Side-chain edits in a minibinder against a DUF5069 domain-containing protein

The target is a DUF5069 domain-containing protein from the FCB group.

Target sequence: MIPLVSSLSYGPLNLCQLPRLWWKASLATAGHLAEDYPECSGFLDNMVLERCGLDAQTTLEHIHRERPDYLTFEAWVRQQADGGPSKETCEEWNGFIRNRIHKQEKLDDIYPAVGLDRESGVDSAVVLNHLEDWHYYFQRDLTGDGLAPWDGQVVPLVSSLDIGPLGLIQLARTWHKVQL

Starting binder: GESLEEFLKKLFEIFIKIAKKTKDLEEIFENLKEAGYEFLKKDERFKKFSKEELYLILQYIENPFLVYYYSEKNPKFRKFIFQYLVYFLKYVI

Predicted structure:
Amino acid sequence: MIPLVSSLSYGPLNLCQLPRLWWKASLATAGHLAEDYPECSGFLDNMVLERCGLDAQTTLEHIHRERPDYLTFEAWVRQQADGGPSKETCEEWNGFIRNRIHKQEKLDDIYPAVGLDRESGVDSAVVLNHLEDWHYYFQRDLTGDGLAPWDGQVVPLVSSLDIGPLGLIQLARTWHKVQL
Amino acid sequence: GESLEEFLKKLFEIFIKIAKKTKDLEEIFENLKEAGYEFLKKDERFKKFSKEELYLILQYIENPFLVYYYSEKNPKFRKFIFQYLVYFLKYVI
């Protein structure tokens, strides 16, 4: 399964990327993370954990063992980080991730993959990565051989996200009748 | 009552006008959040949610909206994203 939680997503801690890391690790714990997606990348995922005073091994072991919903995971982060990162740290991090751009070499690679041309002017790394995620999800999980094909009349239920995506578990108790 | 499809279509029209005005992502998201909140809170189906809950719902709409916005040359893909969000709203309310 392609992880559809964006790097721009944030929960009550106000840290972009943290929900995406949690979601990828949760998908991996369930055996559902697409094999070409690392559950903790050596870049943005490690960087957000550093802002929390955490390392990848400790964080992944916690998620794998406890399988927390996202808000429970954020509570654990607050406990480990003595109440969580400062407001200034969160704002600096969010500014960094929101303003990150891809170099031309990466744009040349992504644009054909997501159906953009140079006239779009889109160079945001996190927006383009999210476009790429949605294109892979559309091609692999919905229109490929693995999941129900898209016929233009019925969109598959978000049950492919039913292990508690995003801080939406509190909203998602209205999402999935089959969620605990 | 208005269908969730018609509701989301009106929200997307507002969001498109906002996304056209600037390339600054922080400005785009701040304006989507503000306009989206004012739009959602007026609908009876969303009045049960707190302000913070509406912001979380909007965050889940805004990120796929940008994918939709930048997929102008792929109408089948745009339709998929739109329908995905209609299903999301049906489950949330």
């Amino acid at each position: 399964m392609i992880p559809l939680v964006s790097s721009l997503s944030y929960g009550p801690l106000n840290l972009c990327q943290l929900p995406r890391l949690w979601w990828k690790a949760s998908l991996a714990t369930a055996g559902h993370l697409a094999e070409d997606y690392p559950e903790c990348s050596g870049f943005l995922d490690n960087m957000v954990l550093e802002r929390c005073g955490l390392d990848a091994q400790t964080t992944l072991e916690h998620i794998h063992r406890e399988r927390p919903d996202y808000l429970t995971f954020e509570a654990w982060v607050r406990q480990q980080a003595d109440g969580g990162p400062s407001k200034e740290t969160c704002e600096e991090w969010n500014g960094f991730i929101r303003n990150r751009i891809h170099k031309q070499e990466k744009l040349d690679d992504i644009y054909p993959a997501v159906g953009l041309d140079r006239e779009s002017g889109v160079d945001s790394a996190v927006v383009l990565n999210h476009l790429e995620d949605w294109h892979y999800y559309f091609q692999r999980d919905l229109t490929g051989d693995g999941l129900a094909p898209w016929d233009g009349q019925v969109v598959p239920l978000v049950s492919s996200l039913d292990i508690g995506p995003l801080g939406l578990i509190q909203l998602a108790r209205t999402w999935h009748k089959v969620q605990l | 009552g208005e269908s969730l499809e018609e509701f989301l279509k009106k929200l997307f029209e507002i969001f498109i006008k906002i996304a056209k005005k600037t390339k600054d992502l922080e400005e785009i998201f701040e304006n989507l959040k503000e306009a989206g909140y004012e739009f959602l809170k007026k609908d009876e189906r969303f009045k049960k949610f707190s302000k913070e809950e509406l912001y979380l719902i909007l965050q889940y709409i805004e990120n796929p909206f940008l994918v939709y916005y930048y997929s102008e040359k792929n109408p089948k893909f745009r339709k998929f994203i739109f329908q995905y969000l209609v299903y999301f709203l049906k489950y949330v309310i």

All structures and binding effects described here are computed predictions, not experimental measurements.

1. Q59R produces a large predicted loss against the starting design, the first parent. In binder helix 3, Q59 hydrogen-bonds to the backbone of target Y10, whereas arginine only rests against that residue. The binder shifts, making new contacts but losing those with target S6 and L168. The longer, charged side chain probably cannot reproduce the amide's bonding geometry.

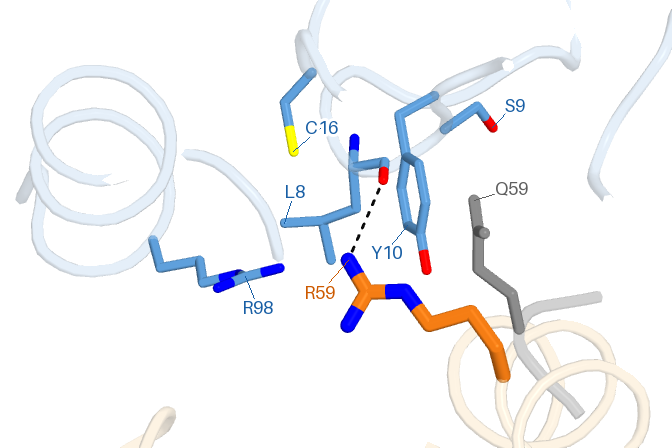
Q59R near target S9, Y10 and R98, with the old side chain gray, the new one orange and target residues blue. Throughout, dashed lines are the polar contacts of just the one model drawn; some don't hold up in repeat predictions, and the text doesn't count them.

2. F29Q gives a large predicted gain and becomes the parent. In binder helix 2, phenylalanine simply lies against target L8. Glutamine keeps that contact and adds hydrogen bonds to the L8 backbone and target R98, plausibly satisfying polar groups that a phenyl ring cannot. The pose also adjusts, bringing binder L25 against target L8 and R98, and binder L56 against target L71.

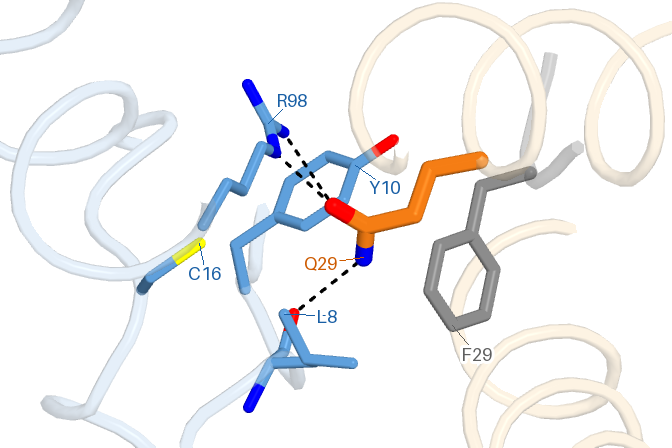
F29Q beside target L8, Y10 and R98.

3. Q83E leaves predicted binding essentially unchanged and is not kept. Q83, in binder helix 4, rests on target W150, while glutamate only grazes W150 and G152. This contact appears to contribute little.

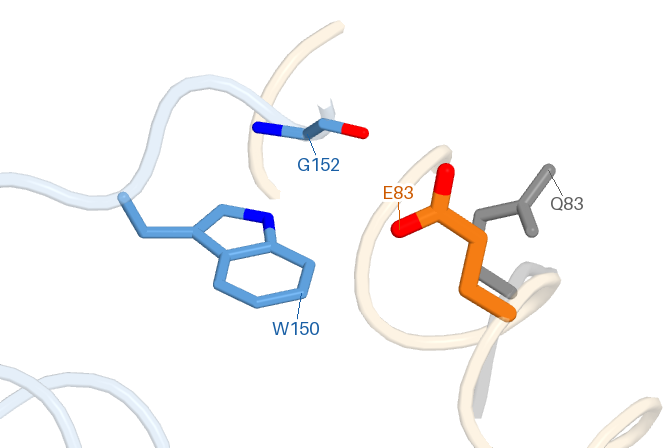
Q83E with target W150 and G152.

4. Y60I is also neutral in the prediction, so the parent stands. The helix 3 tyrosine contacts target L168 and L171, and isoleucine retains only L168. A smaller hydrophobic side chain seems sufficient here.

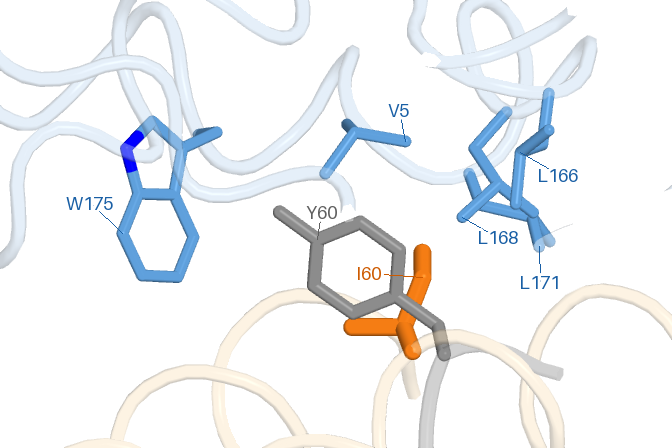
Y60I near target L168 and L171.

5. E53Q brings neither a predicted gain nor a loss and is set aside. Neither side chain at this helix 3 position contacts the target consistently, which may explain why removing the charge matters little.

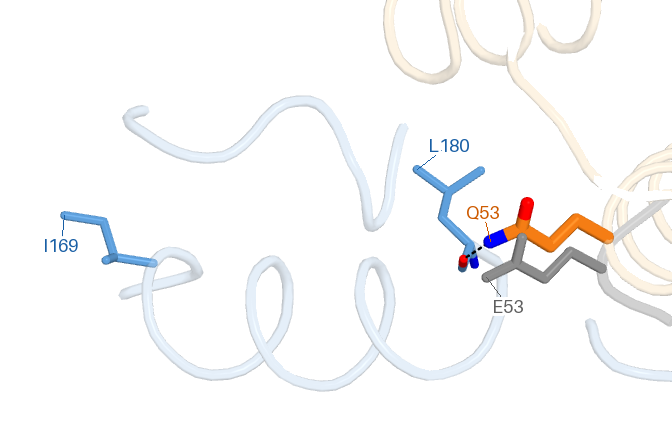
E53Q with target I169 and L180.

6. E26D, S71R, F77I and Q83N together cause a large predicted loss and are dropped. In the parent, E26 contacts target R98, loop residue S71 skims target L131, F77 lies against target W134, H135 and F138, and Q83 meets target W150. The variant has no reliably modelled pose, so its contacts are unknown. Removing the F77 ring from an aromatic patch is one possible cause, but no edit is isolated.

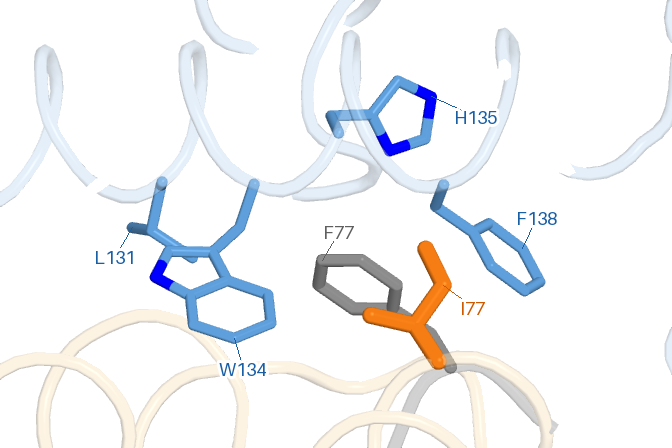
F77I near target W134, H135 and F138, with the variant laid onto the parent's pose.

7. I81F results in a predicted loss, and isoleucine stays. Both side chains contact target W134 from helix 4, but with phenylalanine the binder moves, gaining contacts with target I163, G164 and L166 while binder Y84 leaves target W175. The bulkier ring may fit poorly beside W134.

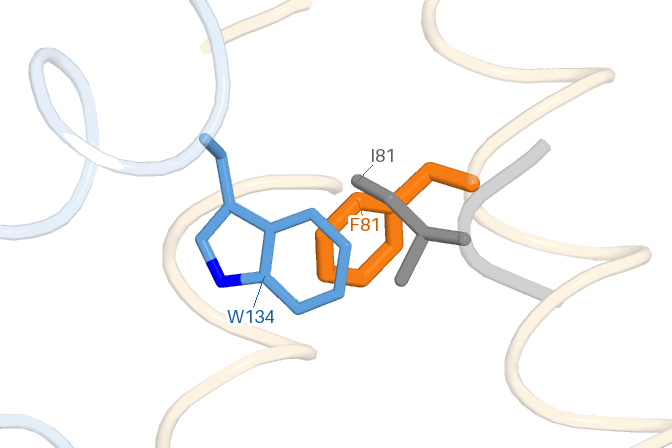
I81F beside target W134.

8. Y91L makes no appreciable predicted difference and is not adopted. Late in helix 4, tyrosine touches target L171, R173, T174, W175 and K177, whereas leucine keeps only L171. The broad tyrosine contact is apparently dispensable.

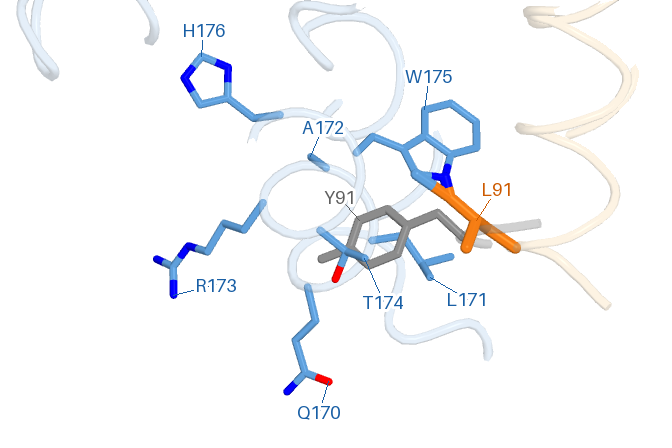
Y91L near target L171, R173, T174 and W175.

9. With V92I, predicted binding holds level and the parent remains. Valine brushes target I169, and isoleucine brushes target Q170 instead. This position at the end of helix 4 seems too peripheral for an extra carbon to matter.

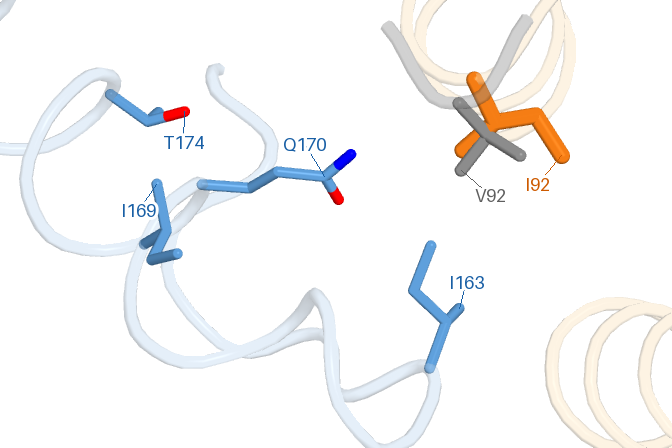
V92I with target I169 and Q170.

10. Q29Y, L56S, P64L and K79Y combine for no net predicted change and are not kept. Y29 lies against target R98 without the hydrogen bonds of Q29, and S56 gives up the contact with target L71. L64 meets target W134 as proline does, Y79 loses a faint contact with target W150, and binder E26 gains a hydrogen bond to target N99. The edits may offset one another, but the contacts do not explain why losing the Q29 bonds is tolerated.

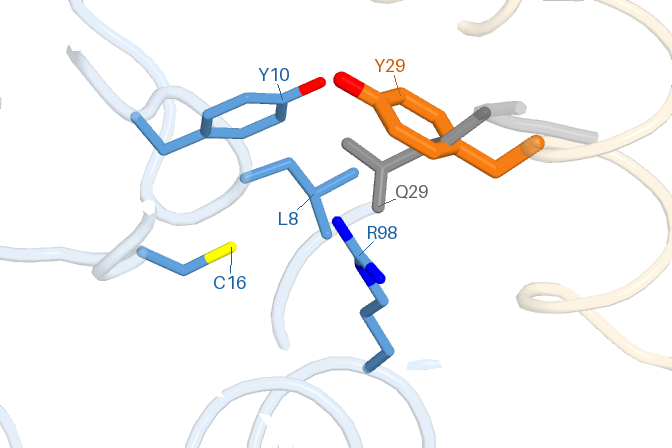
Q29Y beside target L8, Y10 and R98.

11. Y84H yields a predicted gain and is carried forward in the new parent. The helix 4 tyrosine contacts target L4, W134, Y137, P156 and W175, while histidine keeps only W134. The pose shifts and binder F80 reaches target D141. The smaller ring may let the helix settle more favorably, although the contacts alone do not account for the gain.

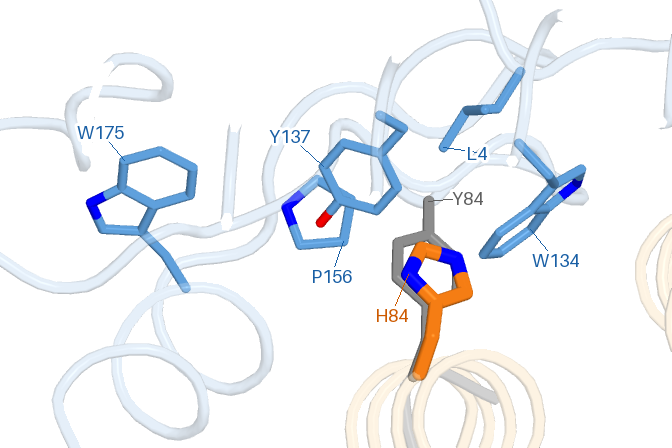
Y84H among target L4, W134, Y137, P156 and W175.

12. F80Y has no clear predicted effect, so phenylalanine stays. Both rings lie against target W134, Y137 and F138. Tyrosine turns the contact with target D141 into a hydrogen bond and also reaches target P149 and W150. The new bond may only repay the cost of taking the hydroxyl out of water.

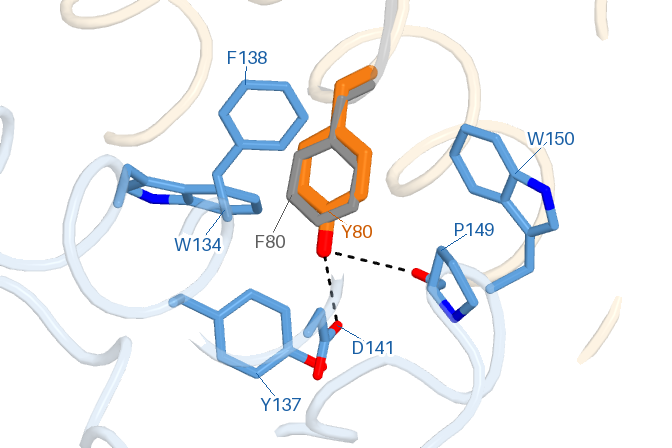
F80Y with target W134, Y137, F138, D141 and W150.

13. K33E, F88Y, Y91A and I93V jointly deliver a predicted gain, and all pass into the next parent. In helix 2, E33 hydrogen-bonds to target Y10, which lysine only grazes. In helix 4, Y88 meets target L168, whereas phenylalanine has no consistent partner. Position 91 is marginal in both designs, and terminal position 93 makes no steady contact. As the pose shifts, binder E26 forms a salt bridge with target R98 and binder Q59 bonds to the backbone of target G11. These polar links could explain the gain, but no single edit can be credited.

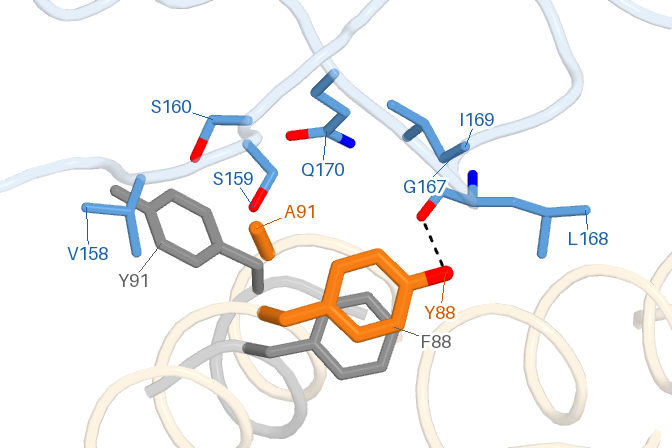
F88Y and Y91A near target V158, L168 and Q170.

14. A91F is predicted to be neutral and is not retained. Alanine skims target Q170, while phenylalanine rests on target T174, and binder H84 gains a hydrogen bond to target Y137. As with Y91L, side-chain size here seems to matter little.

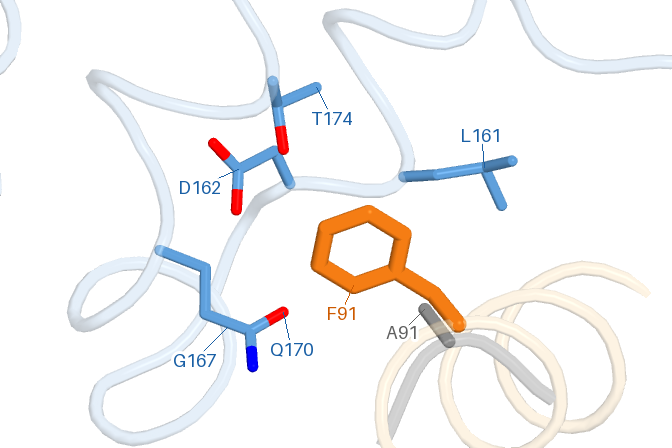
A91F near target Q170 and T174.

15. F49P leaves predicted binding about where it is, and the parent stands. This loop phenylalanine makes only glancing contact with target L166, and proline has no steady partner, so there is probably little to lose.

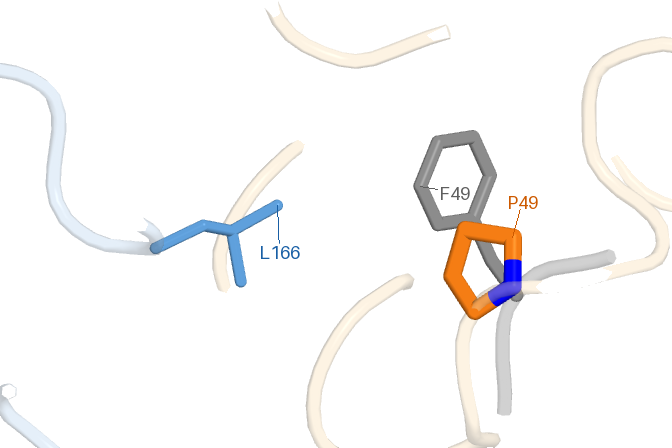
F49P with target L166.

16. Y70K, K76E, F80T and Y87H lead to a predicted loss and are discarded. Binder K70 keeps the contact with target V122 but loses V127, and E76 sits more closely against target F138. T80 retains target Y137 and F138 and adds L142, but gives up W134 and D141. H87 loses target V155. Reduced aromatic coverage may outweigh a new salt bridge from binder K73 to target D117, though the edits cannot be separated.

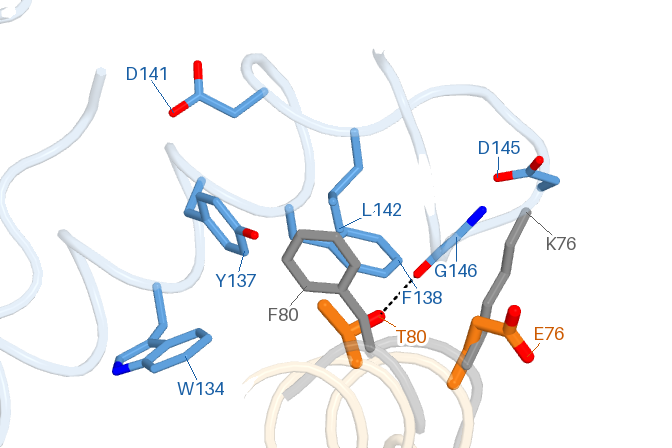
F80T and K76E near target W134, Y137, F138 and L142.

17. L56V incurs a predicted loss, and leucine is kept. From helix 3, leucine reaches target Y70, L71 and L168, whereas valine only brushes target P12 and L71 in a shifted pose. Valine may be too short for this hydrophobic patch. However, L56S is tolerated in variant 10, with other edits and an earlier parent, so the need for leucine may depend on context.

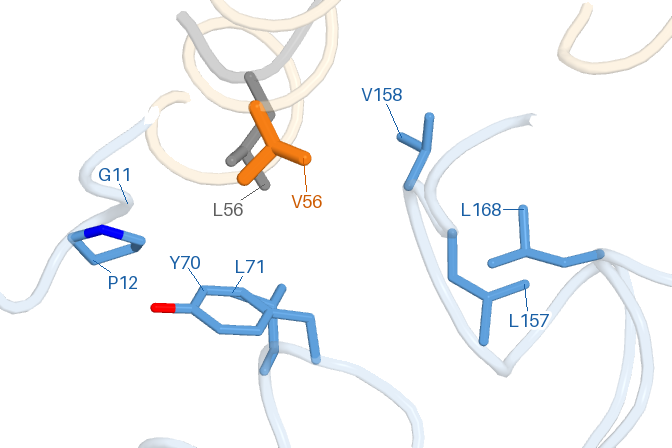
L56V near target P12, Y70, L71 and L168.

The best design overall is variant 13, which carries F29Q, K33E, Y84H, F88Y, Y91A and I93V. It shows a large predicted gain over the starting design and has a confidently modelled interface.

Final binder: GESLEEFLKKLFEIFIKIAKKTKDLEEIQENLEEAGYEFLKKDERFKKFSKEELYLILQYIENPFLVYYYSEKNPKFRKFIFQHLVYYLKAVV

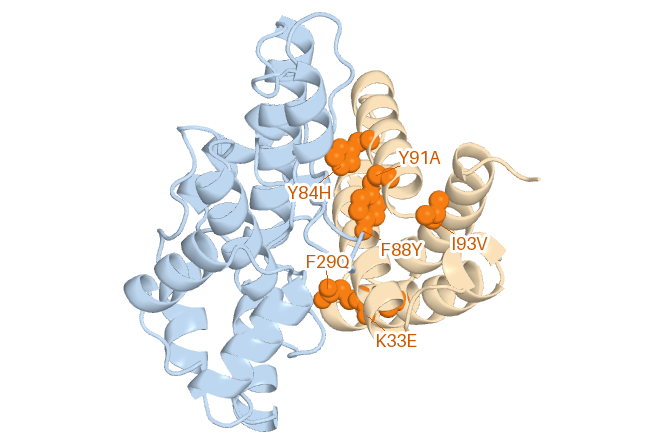
The final complex, with the target pale blue, the binder pale orange and side chains that differ from the start as orange spheres.

The predictions favor polar partners for the target's L8–G11 loop and neighboring R98. Binder Q59 bonds to the loop backbone, as does Q29, which also bonds to R98, although a combined variant tolerates tyrosine at 29. Binder E33 and E26 add acidic partners for target Y10 and R98, but their separate contributions are untested.

Around target W134, Y137 and F138, the favored surface is largely nonpolar: binder P64, V67, F77, I81 and an aromatic ring at 80, with histidine preferred to tyrosine at 84. Binder L56 covers target Y70, L71 and L168, while binder Y70 covers target V122 and V127. Binder positions 49, 53, 60, 83, 91 and 92 accept the single edits tried.

The predictions disfavor arginine at binder position 59, phenylalanine at 29 or 81, and valine at 56, as well as the combinations that replace F77 or F80 with smaller residues. Overall, they favor well-placed hydrogen bonds and side chains sized to their site over simply adding contacts.